Substitutions in a minibinder against Immunity protein 8

A leucine stood out in a loop of Immunity protein 8 from Eubacteriales, a greasy side chain set between a threonine and an aspartate. This loop and the neighbouring strands formed the site for a helical minibinder of 68 residues.

Target sequence: MEDIFYLSTKKINVKDINKIAEKVNVKSTFIPKTLDVLEIEYCDGITASWFNMSLCEFQEPEDEKFLNDNKIEAVFCISHHPRNLKIIMPHIKNVLKEYGGWIGNDNEKFQPWFNLENIESFEYQI

Starting binder sequence: SNTPEEERLFQEAKGRMEAVAARAHAEGVSADDLDIALGPIIADHKAKSPNSRNERELQLLNIRLVRQ

Predicted starting complex, target first:
């Protein structure tokens, strides 16, 4: 499993991500009652999990400044198998189209970032 | 990567979740009731060992066990 991150400038939740998944005709979706996560089966055996990260995980002053400076209102961790990322990309692009923001990496300050305009550079690498 | 103590606590939480799920499946407990029963185990682990990667792994295990 590998992690990439969706950084949104909108106050959105797993239901908003799920609504976009429905538009791209994923095989199934599941939102547990007790967890802030969206589990998606994109096609047979191809799954990913979108974790809505708690804002309390960003309580350090540096983290709060980072979020405020970039007007980030929501952060999702997308846990996926590396081979599956090409299958997930249509959903990701539609999320970027609807809500804006960036795809980031599991690095300091989620760098590097890719928006809808340069997401092909991210795709080329996968 | 986990320290030895983080790993021990993580594996303990996994074992507890798997045991609860096995009993629930044998008794025909609903997916919703199993989801509710597993939540406290994840919360207890978080209180003892704050580790966001391990927490996400336990949440994935919850999803897998509930959907079996």
């Amino acid at each position: 499993m590998e992690d990439i991150f969706y950084l949104s400038t909108k106050k959105i939740n797993v239901k908003d991500i799920n609504k976009i998944a429905e538009k791209v005709n994923v095989k199934s979706t599941f939102i547990p009652k007790t967890l802030d996560v969206l589990e998606i089966e994109y096609c047979d055996g191809i799954t990913a999990s979108w974790f809505n990260m708690s804002l309390c995980e960003f309580q350090e002053p540096e983290d709060e400044k980072f979020l405020n400076d970039n007007k980030i209102e929501a952060v999702f961790c997308i846990s996926h198998h590396p081979r599956n990322l090409k299958i997930i990309m249509p959903h990701i692009k539609n999320v970027l189209k609807e809500y804006g923001g960036w795809i980031g990496n599991d690095n300091e300050k989620f760098q590097p970032w890719f928006n809808l305009e340069n997401i092909e550079s991210f795709e080329y690498q996968i | 990567s986990n320290t030895p103590e983080e790993e021990r606590l993580f594996q303990e939480a996994k074992g507890r979740m798997e045991a609860v799920a096995a009993r629930a499946h044998a008794e025909g407990v609903s997916a919703d009731d199993l989801d509710i029963a597993l939540g406290p185990i994840i919360a207890d682990h978080k209180a003892k060992s704050p580790n966001s990667r391990n927490e996400r792994e336990l949440q994935l295990l919850n999803i897998r066990l509930v959907r079996q």

Every structure, gain, loss and neutral result described here was computed rather than measured. Each mutant was made from the best design up to that point, called the working design, and compared with it.

The first mutant changed Q to M at position 59, in the binder's third helix. The starting design had no reliable placement on the target, so the glutamine had no assignable partners. The substitution was expected to help, and this mutant became the working design. Methionine lay against the target's L35, V37 and F51, and its flexible, nonpolar chain probably suited this hydrophobic patch better than a polar amide.

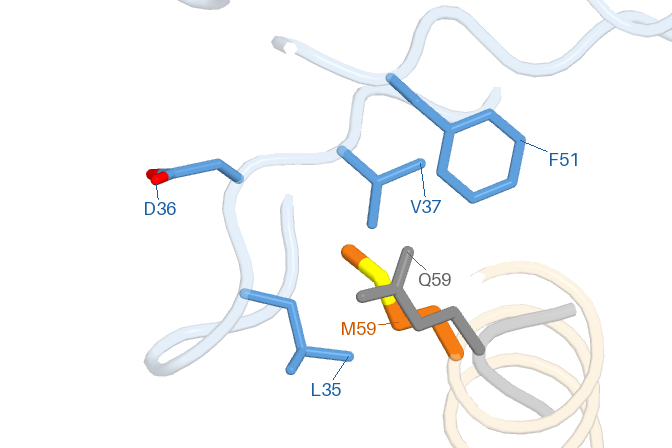
Q to M at binder position 59 is shown with the old side chain in gray, the new one in orange and target L35, D36, V37 and F51 in blue. These views use one predicted model apiece and draw its polar contacts as dashes; a bond that most other predictions lack is treated as absent in the text.

Near the end of the same helix, R to K at position 67 replaced an arginine that rested on the target's F30. Little change was expected, and the arginine stayed. Lysine touched the same ring, consistent with the similar build of the two residues, each a hydrocarbon stalk with a positive tip.

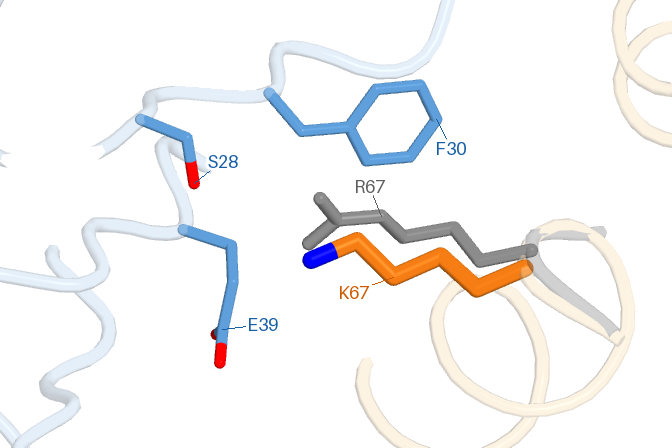
R to K at binder position 67 appears beside target S28, F30 and E39.

In the second helix, D to P at position 35 removed an aspartate that touched the target's P32, K33 and T34, hydrogen bonding to the backbone of K33 and T34 and to the T34 side chain. This was expected to hurt badly and was discarded. No dependable complex emerged. Proline cannot supply a carboxylate's hydrogen bonds, and it may also have distorted the helix.

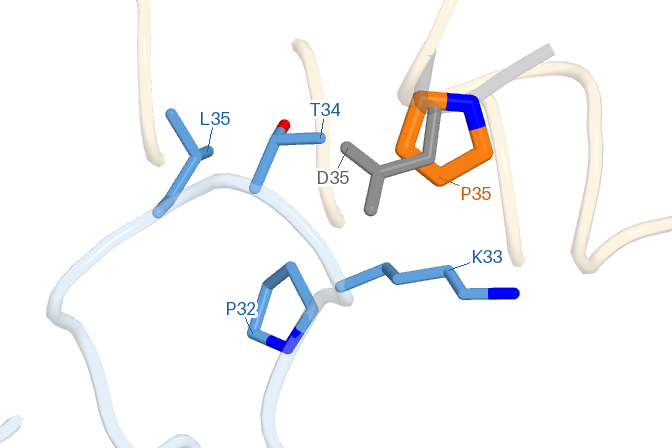
D to P at binder position 35 is overlaid on the earlier pose, with target P32, K33, T34 and L35.

The arginine lying against target F30 was next changed from R to M at position 67. The substitution was expected to hurt and was not kept. The binder's placement became uncertain. Since lysine had been tolerated, positive charge probably mattered here, perhaps because the target's E39 was nearby.

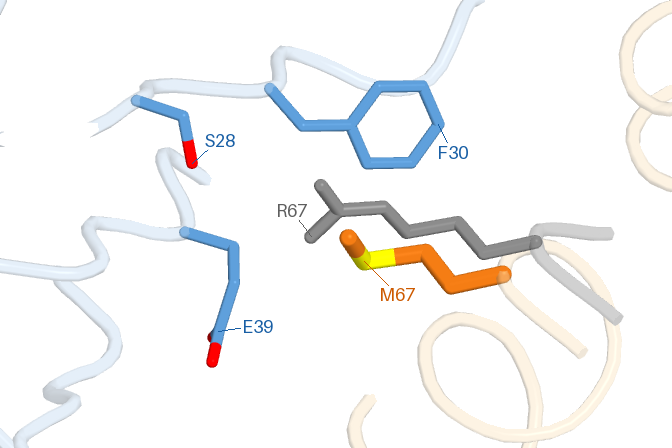
R to M at binder position 67 is drawn with target S28, F30 and E39.

E to R at position 55 reversed the charge of a third-helix glutamate that sat close to the target's likewise negative E57. It was expected neither to help nor to hurt, so the working design stood. Arginine did form a salt bridge with E57. Such pairs often yield little at a protein surface, where water competes for both charges, and that may have applied here.

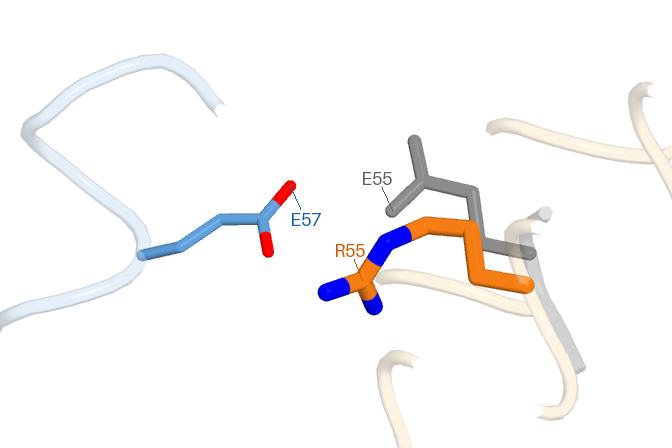
E to R at binder position 55 is shown next to target E57.

The next mutant combined I to Y at position 36, S to T at position 52, E to R at position 55 and R to K at position 67. Beforehand, the isoleucine grazed target K33 and T34, the serine and glutamate lay near target E57, and the arginine leaned on target F30. Together the substitutions were expected to help, and all four were carried forward.

Tyrosine made fuller contact with target K33 and T34, while threonine only brushed E57. The new arginine paired with target E57, and lysine added a salt bridge to target E39 while still touching F30. The larger tyrosine was a plausible contributor, as the substitutions at 55 and 67 had each been neutral alone, but no mutant isolated its effect.

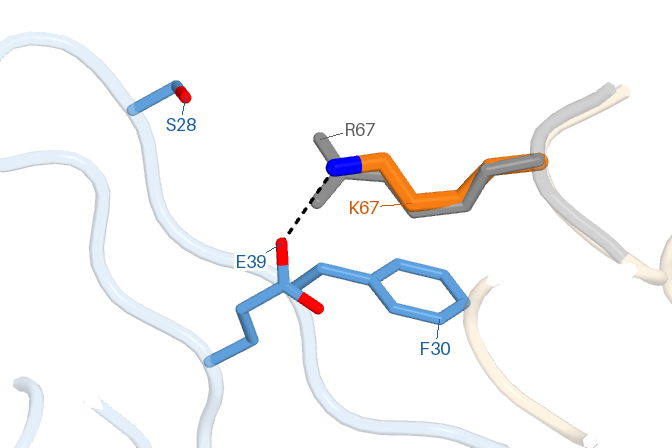
R to K at binder position 67 is pictured with target S28, F30 and E39.

V to H at position 66 altered another third-helix neighbour of the target's F30. Histidine was expected to hurt greatly, and valine was retained. The mutant could not be placed with confidence. A small nonpolar side chain probably fitted against the phenyl ring in a way that a larger, more polar imidazole could not.

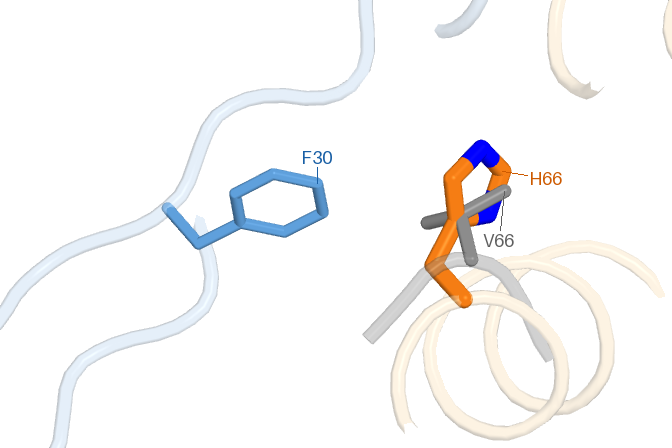
V to H at binder position 66 is superimposed on the earlier pose beside target F30.

One helical turn earlier, N to L at position 62 replaced an asparagine in contact with target L35. This was expected to help a great deal, and it entered the working design. Leucine reached both P32 and L35 of the target, and elsewhere binder R53 gained a salt bridge to target D3. The likely benefit was that a hydrocarbon side chain now covered the nonpolar part of the loop, without the cost of stripping water from an amide.

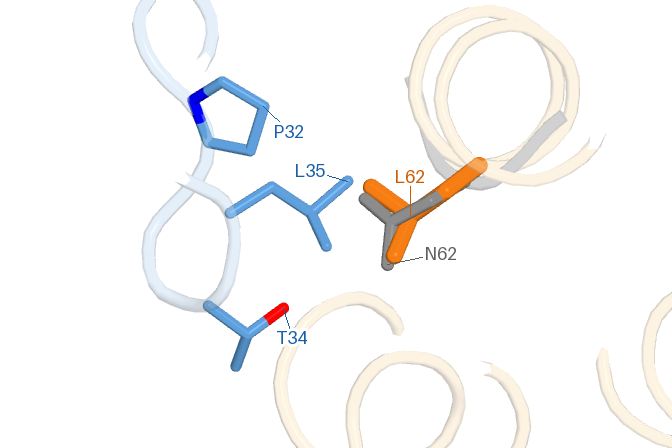
N to L at binder position 62 appears with target P32, T34 and L35.

Four substitutions then came together: D to N at position 35, R to E at position 55, R to Q at position 56 and L to I at position 62. The aspartate had hydrogen bonded to the target loop, and binder R55 had paired with target E57. Binder R56 had bridged to target D3 while touching F51 and C77, and the leucine had covered target P32 and L35.

The combination was expected to hurt severely and was dropped. It gave no trustworthy pose, so contacts could not apportion the blame. Weaker hydrogen bonding to the loop, loss of positive charge facing an acidic surface and a different shape at position 62 were all possible causes.

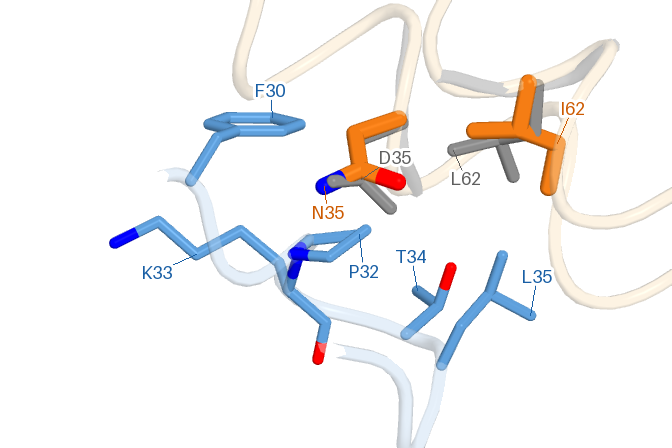
D to N at binder position 35 and L to I at position 62 are overlaid on the earlier pose, with target F30, P32, K33, T34 and L35.

M to I at position 59 exchanged the methionine lying among target L35, V37 and F51. Isoleucine was expected to hurt, so methionine remained. The same target residues were still touched, leaving the loss unexplained by contacts alone. A shorter side chain that branches near the backbone may have conformed less well to the patch.

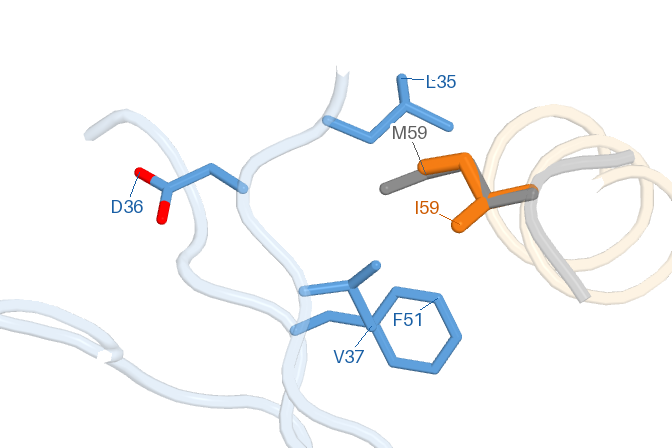
M to I at binder position 59 is drawn among target L35, D36, V37 and F51.

Another mutant carried Y to I at position 36, R to K at position 56, L to E at position 60 and I to L at position 63. On the target, the tyrosine had touched K33 and T34, the arginine D3, F51 and C77, the leucine F51, and the isoleucine F30, P32, V37 and E39. This set was expected to hurt by a wide margin, and none of it was kept.

Isoleucine at 36 lost target T34, and leucine at 63 lost target E39. Lysine preserved the arginine's partners and added a hydrogen bond to target S79, while glutamate lay against target F51. Elsewhere, binder R53, L62 and K67 lost their respective contacts with target D3, P32 and F30. A negative charge against a phenyl ring and a general loosening of the fit may both have contributed.

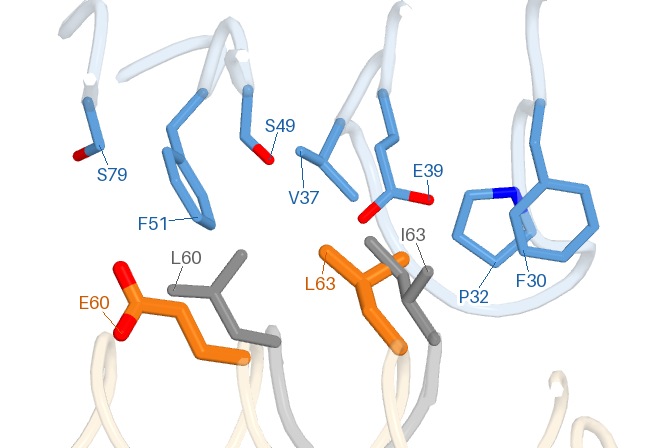
I to L at binder position 63 and L to E at position 60 are shown with target F30, P32, V37, E39 and F51.

With M to N at position 59, the side chain contacting target L35, V37 and F51 was varied again. The change was expected to hurt strongly and was rejected. Asparagine touched L35 and F51 but fell short of V37. Taken with glutamine and isoleucine, it suggested that this position needed both reach and nonpolar character.

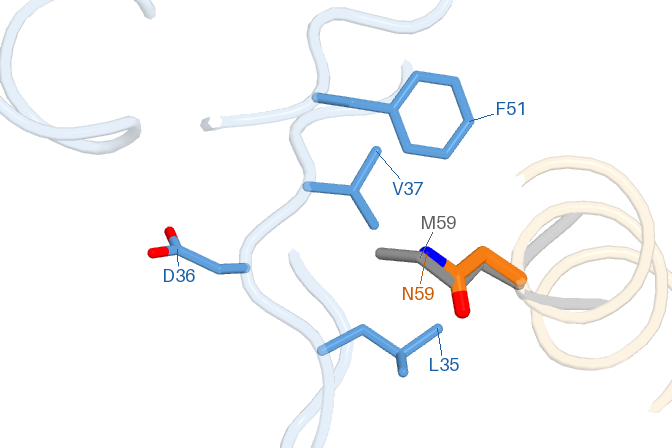
M to N at binder position 59 appears among target L35, D36, V37 and F51.

D to H at position 32 replaced a second-helix aspartate that lay against the target's K33. The expectation was that it would hurt, and aspartate stayed. Histidine still touched K33, so the contacts offered no clear explanation, though a general attraction between the acid and the lysine may have been lost.

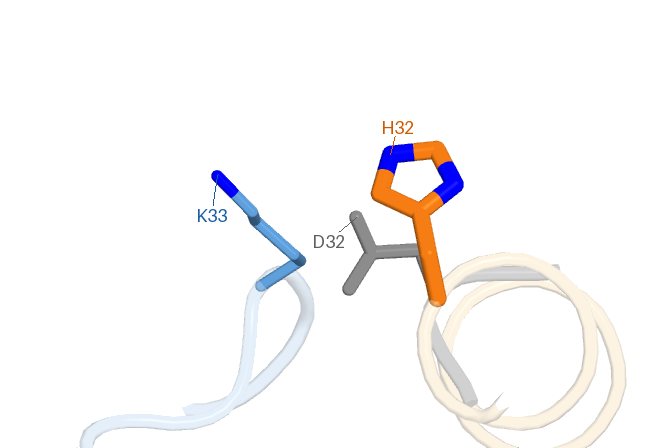
D to H at binder position 32 is pictured beside target K33.

A leucine resting on target F51 was changed by L to Q at position 60. No appreciable effect was expected, and the leucine was kept. Glutamine maintained the F51 contact and hydrogen bonded to target S49. That bond may have compensated for the loss of nonpolar surface.

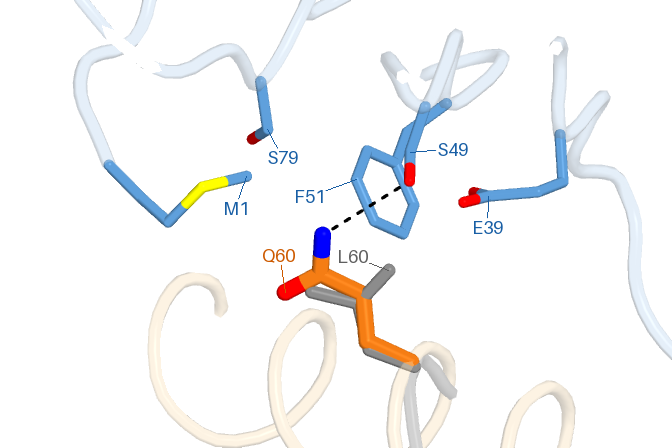
L to Q at binder position 60 is drawn with target M1, E39, S49, F51 and S79.

Early in the third helix, R to K at position 53 altered an arginine that formed salt bridges with target D3 and D106. The substitution was expected to be neutral and was not adopted. Lysine paired only with D106, which suggested that the link from this position to D3 was dispensable.

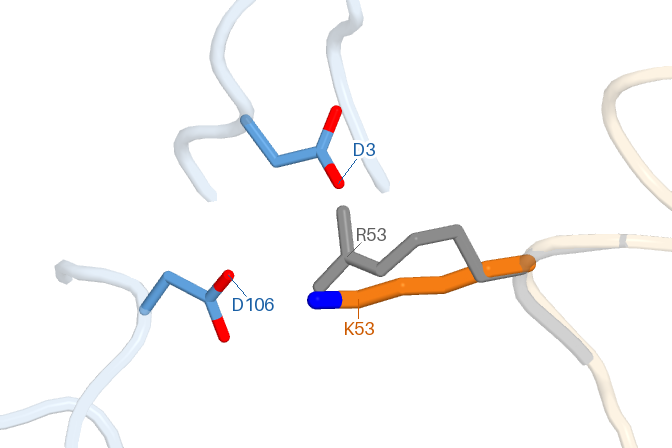
R to K at binder position 53 is shown with target D3 and D106.

R to M at position 56 removed the arginine that paired with target D3 and lay along F51 and C77. This was expected to make little difference, leaving the working design as it was. Methionine retained only the F51 contact, and binder R53 lost its bridge to target D106. Either these charge pairs were worth little, or a nonpolar chain against the ring made up for them.

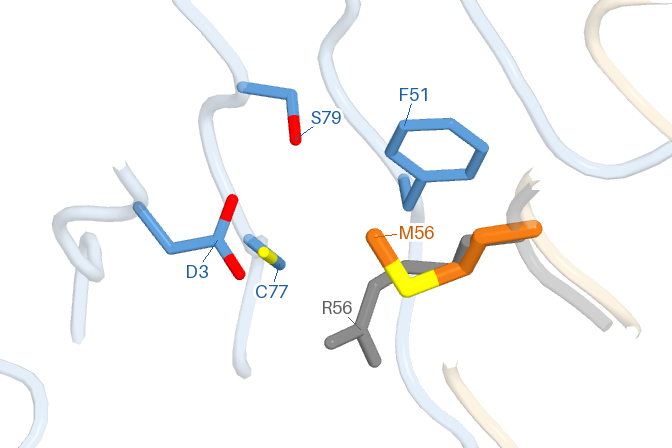
R to M at binder position 56 appears with target D3, F51, C77 and S79.

A further mutant joined D to E at position 35, Y to I at position 36, G to A at position 39 and K to R at position 67. The aspartate had hydrogen bonded to target K33 and T34, and the tyrosine had rested on the same pair. The glycine had scarcely reached target T34, and the lysine had touched target F30. As a group, the substitutions were expected to hurt and were set aside.

Glutamate kept the side-chain hydrogen bonds to the loop, but the bond from the binder's backbone to target T34 disappeared. Isoleucine made no lasting contact, alanine met T34 and arginine stayed on F30. Binder D32 gained a salt bridge to target K33, while binder L62 lost target P32. The loop may have been seated less snugly, though no single substitution could be held responsible.

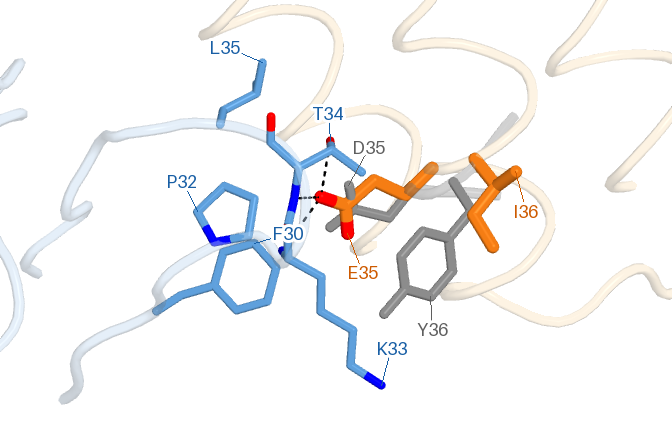
D to E at binder position 35 and Y to I at position 36 are drawn with target F30, P32, K33, T34 and L35.

D to K at position 35 reversed the charge of the aspartate that touched target P32 and hydrogen bonded to K33 and T34. Lysine was expected to hurt heavily and was discarded. The binder had no well-defined position on the target. Like proline, lysine lacks a side-chain acceptor for the loop's backbone amides, and it may also have been repelled by target K33.

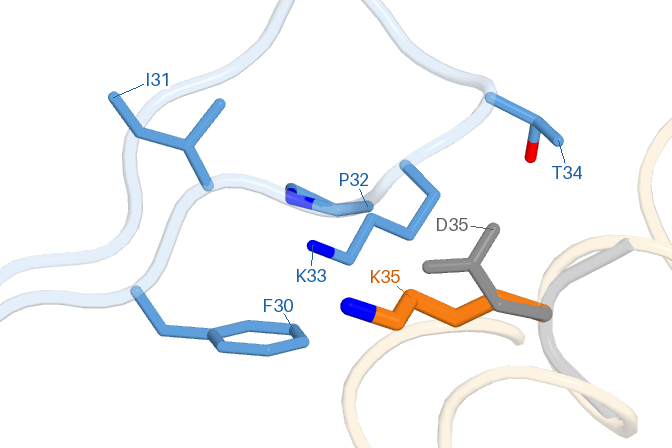
D to K at binder position 35 is laid over the earlier pose, with target F30, I31, P32, K33 and T34.

R to A at position 53 cut back the arginine paired with target D3 and D106. The effect was expected to be negligible, and the working design was unchanged. Alanine had no persistent partner on the target. Together with the lysine mutant, this implied that the salt bridges here added little to predicted binding.

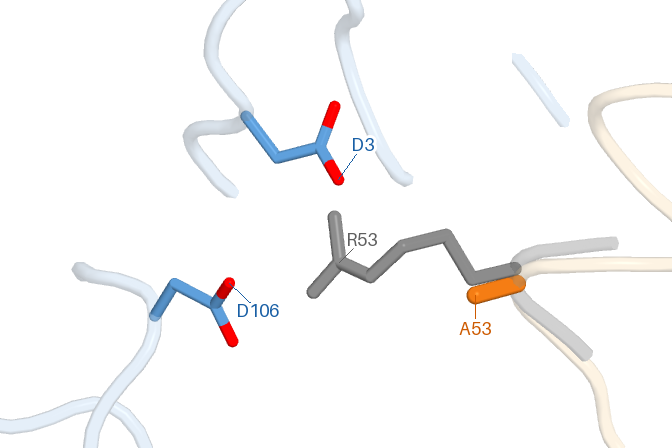
R to A at binder position 53 is pictured with target D3 and D106.

The best design overall was the one established by N to L at position 62. It also carried I to Y at position 36, S to T at position 52, E to R at position 55, Q to M at position 59 and R to K at position 67. Relative to the start, these substitutions were expected to help greatly, and the interface was predicted with confidence.

Final binder sequence: SNTPEEERLFQEAKGRMEAVAARAHAEGVSADDLDYALGPIIADHKAKSPNTRNRRELMLLLIRLVKQ

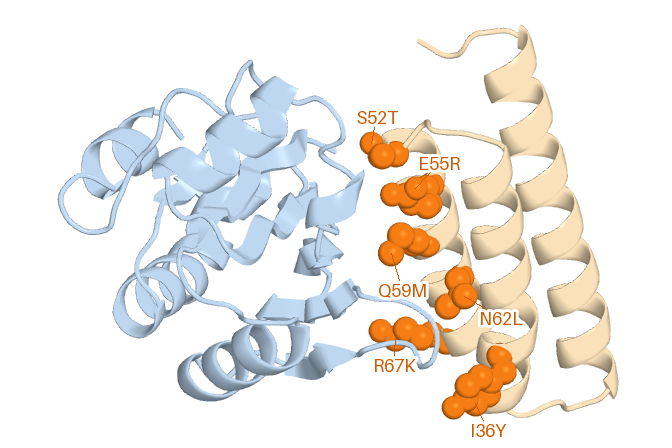
The whole final complex is shown with the target in pale blue, the binder in pale orange and the side chains that differ from the start as orange spheres.

The predictions favored, above all, a nonpolar face on the binder's third helix, covering the target's F30, P32, L35, V37 and F51. Long, flexible methionine at position 59 and leucine at 62 had the clearest support. Small, nonpolar valine was preferred to histidine at 66, and isoleucine at 63 sat centrally, although it was never varied alone. In the second helix, the predictions favored aspartate at 35, hydrogen bonded to the target's K33 and T34, and aspartate at 32 beside K33. Tyrosine at 36 covered the same loop, but its support came only from combined substitutions.

Either lysine or arginine served at binder position 67, whereas methionine did not. The salt bridges from positions 53, 55 and 56 appeared individually dispensable, and position 60 tolerated glutamine. The choices to avoid, by these predictions, were polar amides or isoleucine at 59, asparagine at 62, histidine at 32 or 66, and proline or lysine at 35.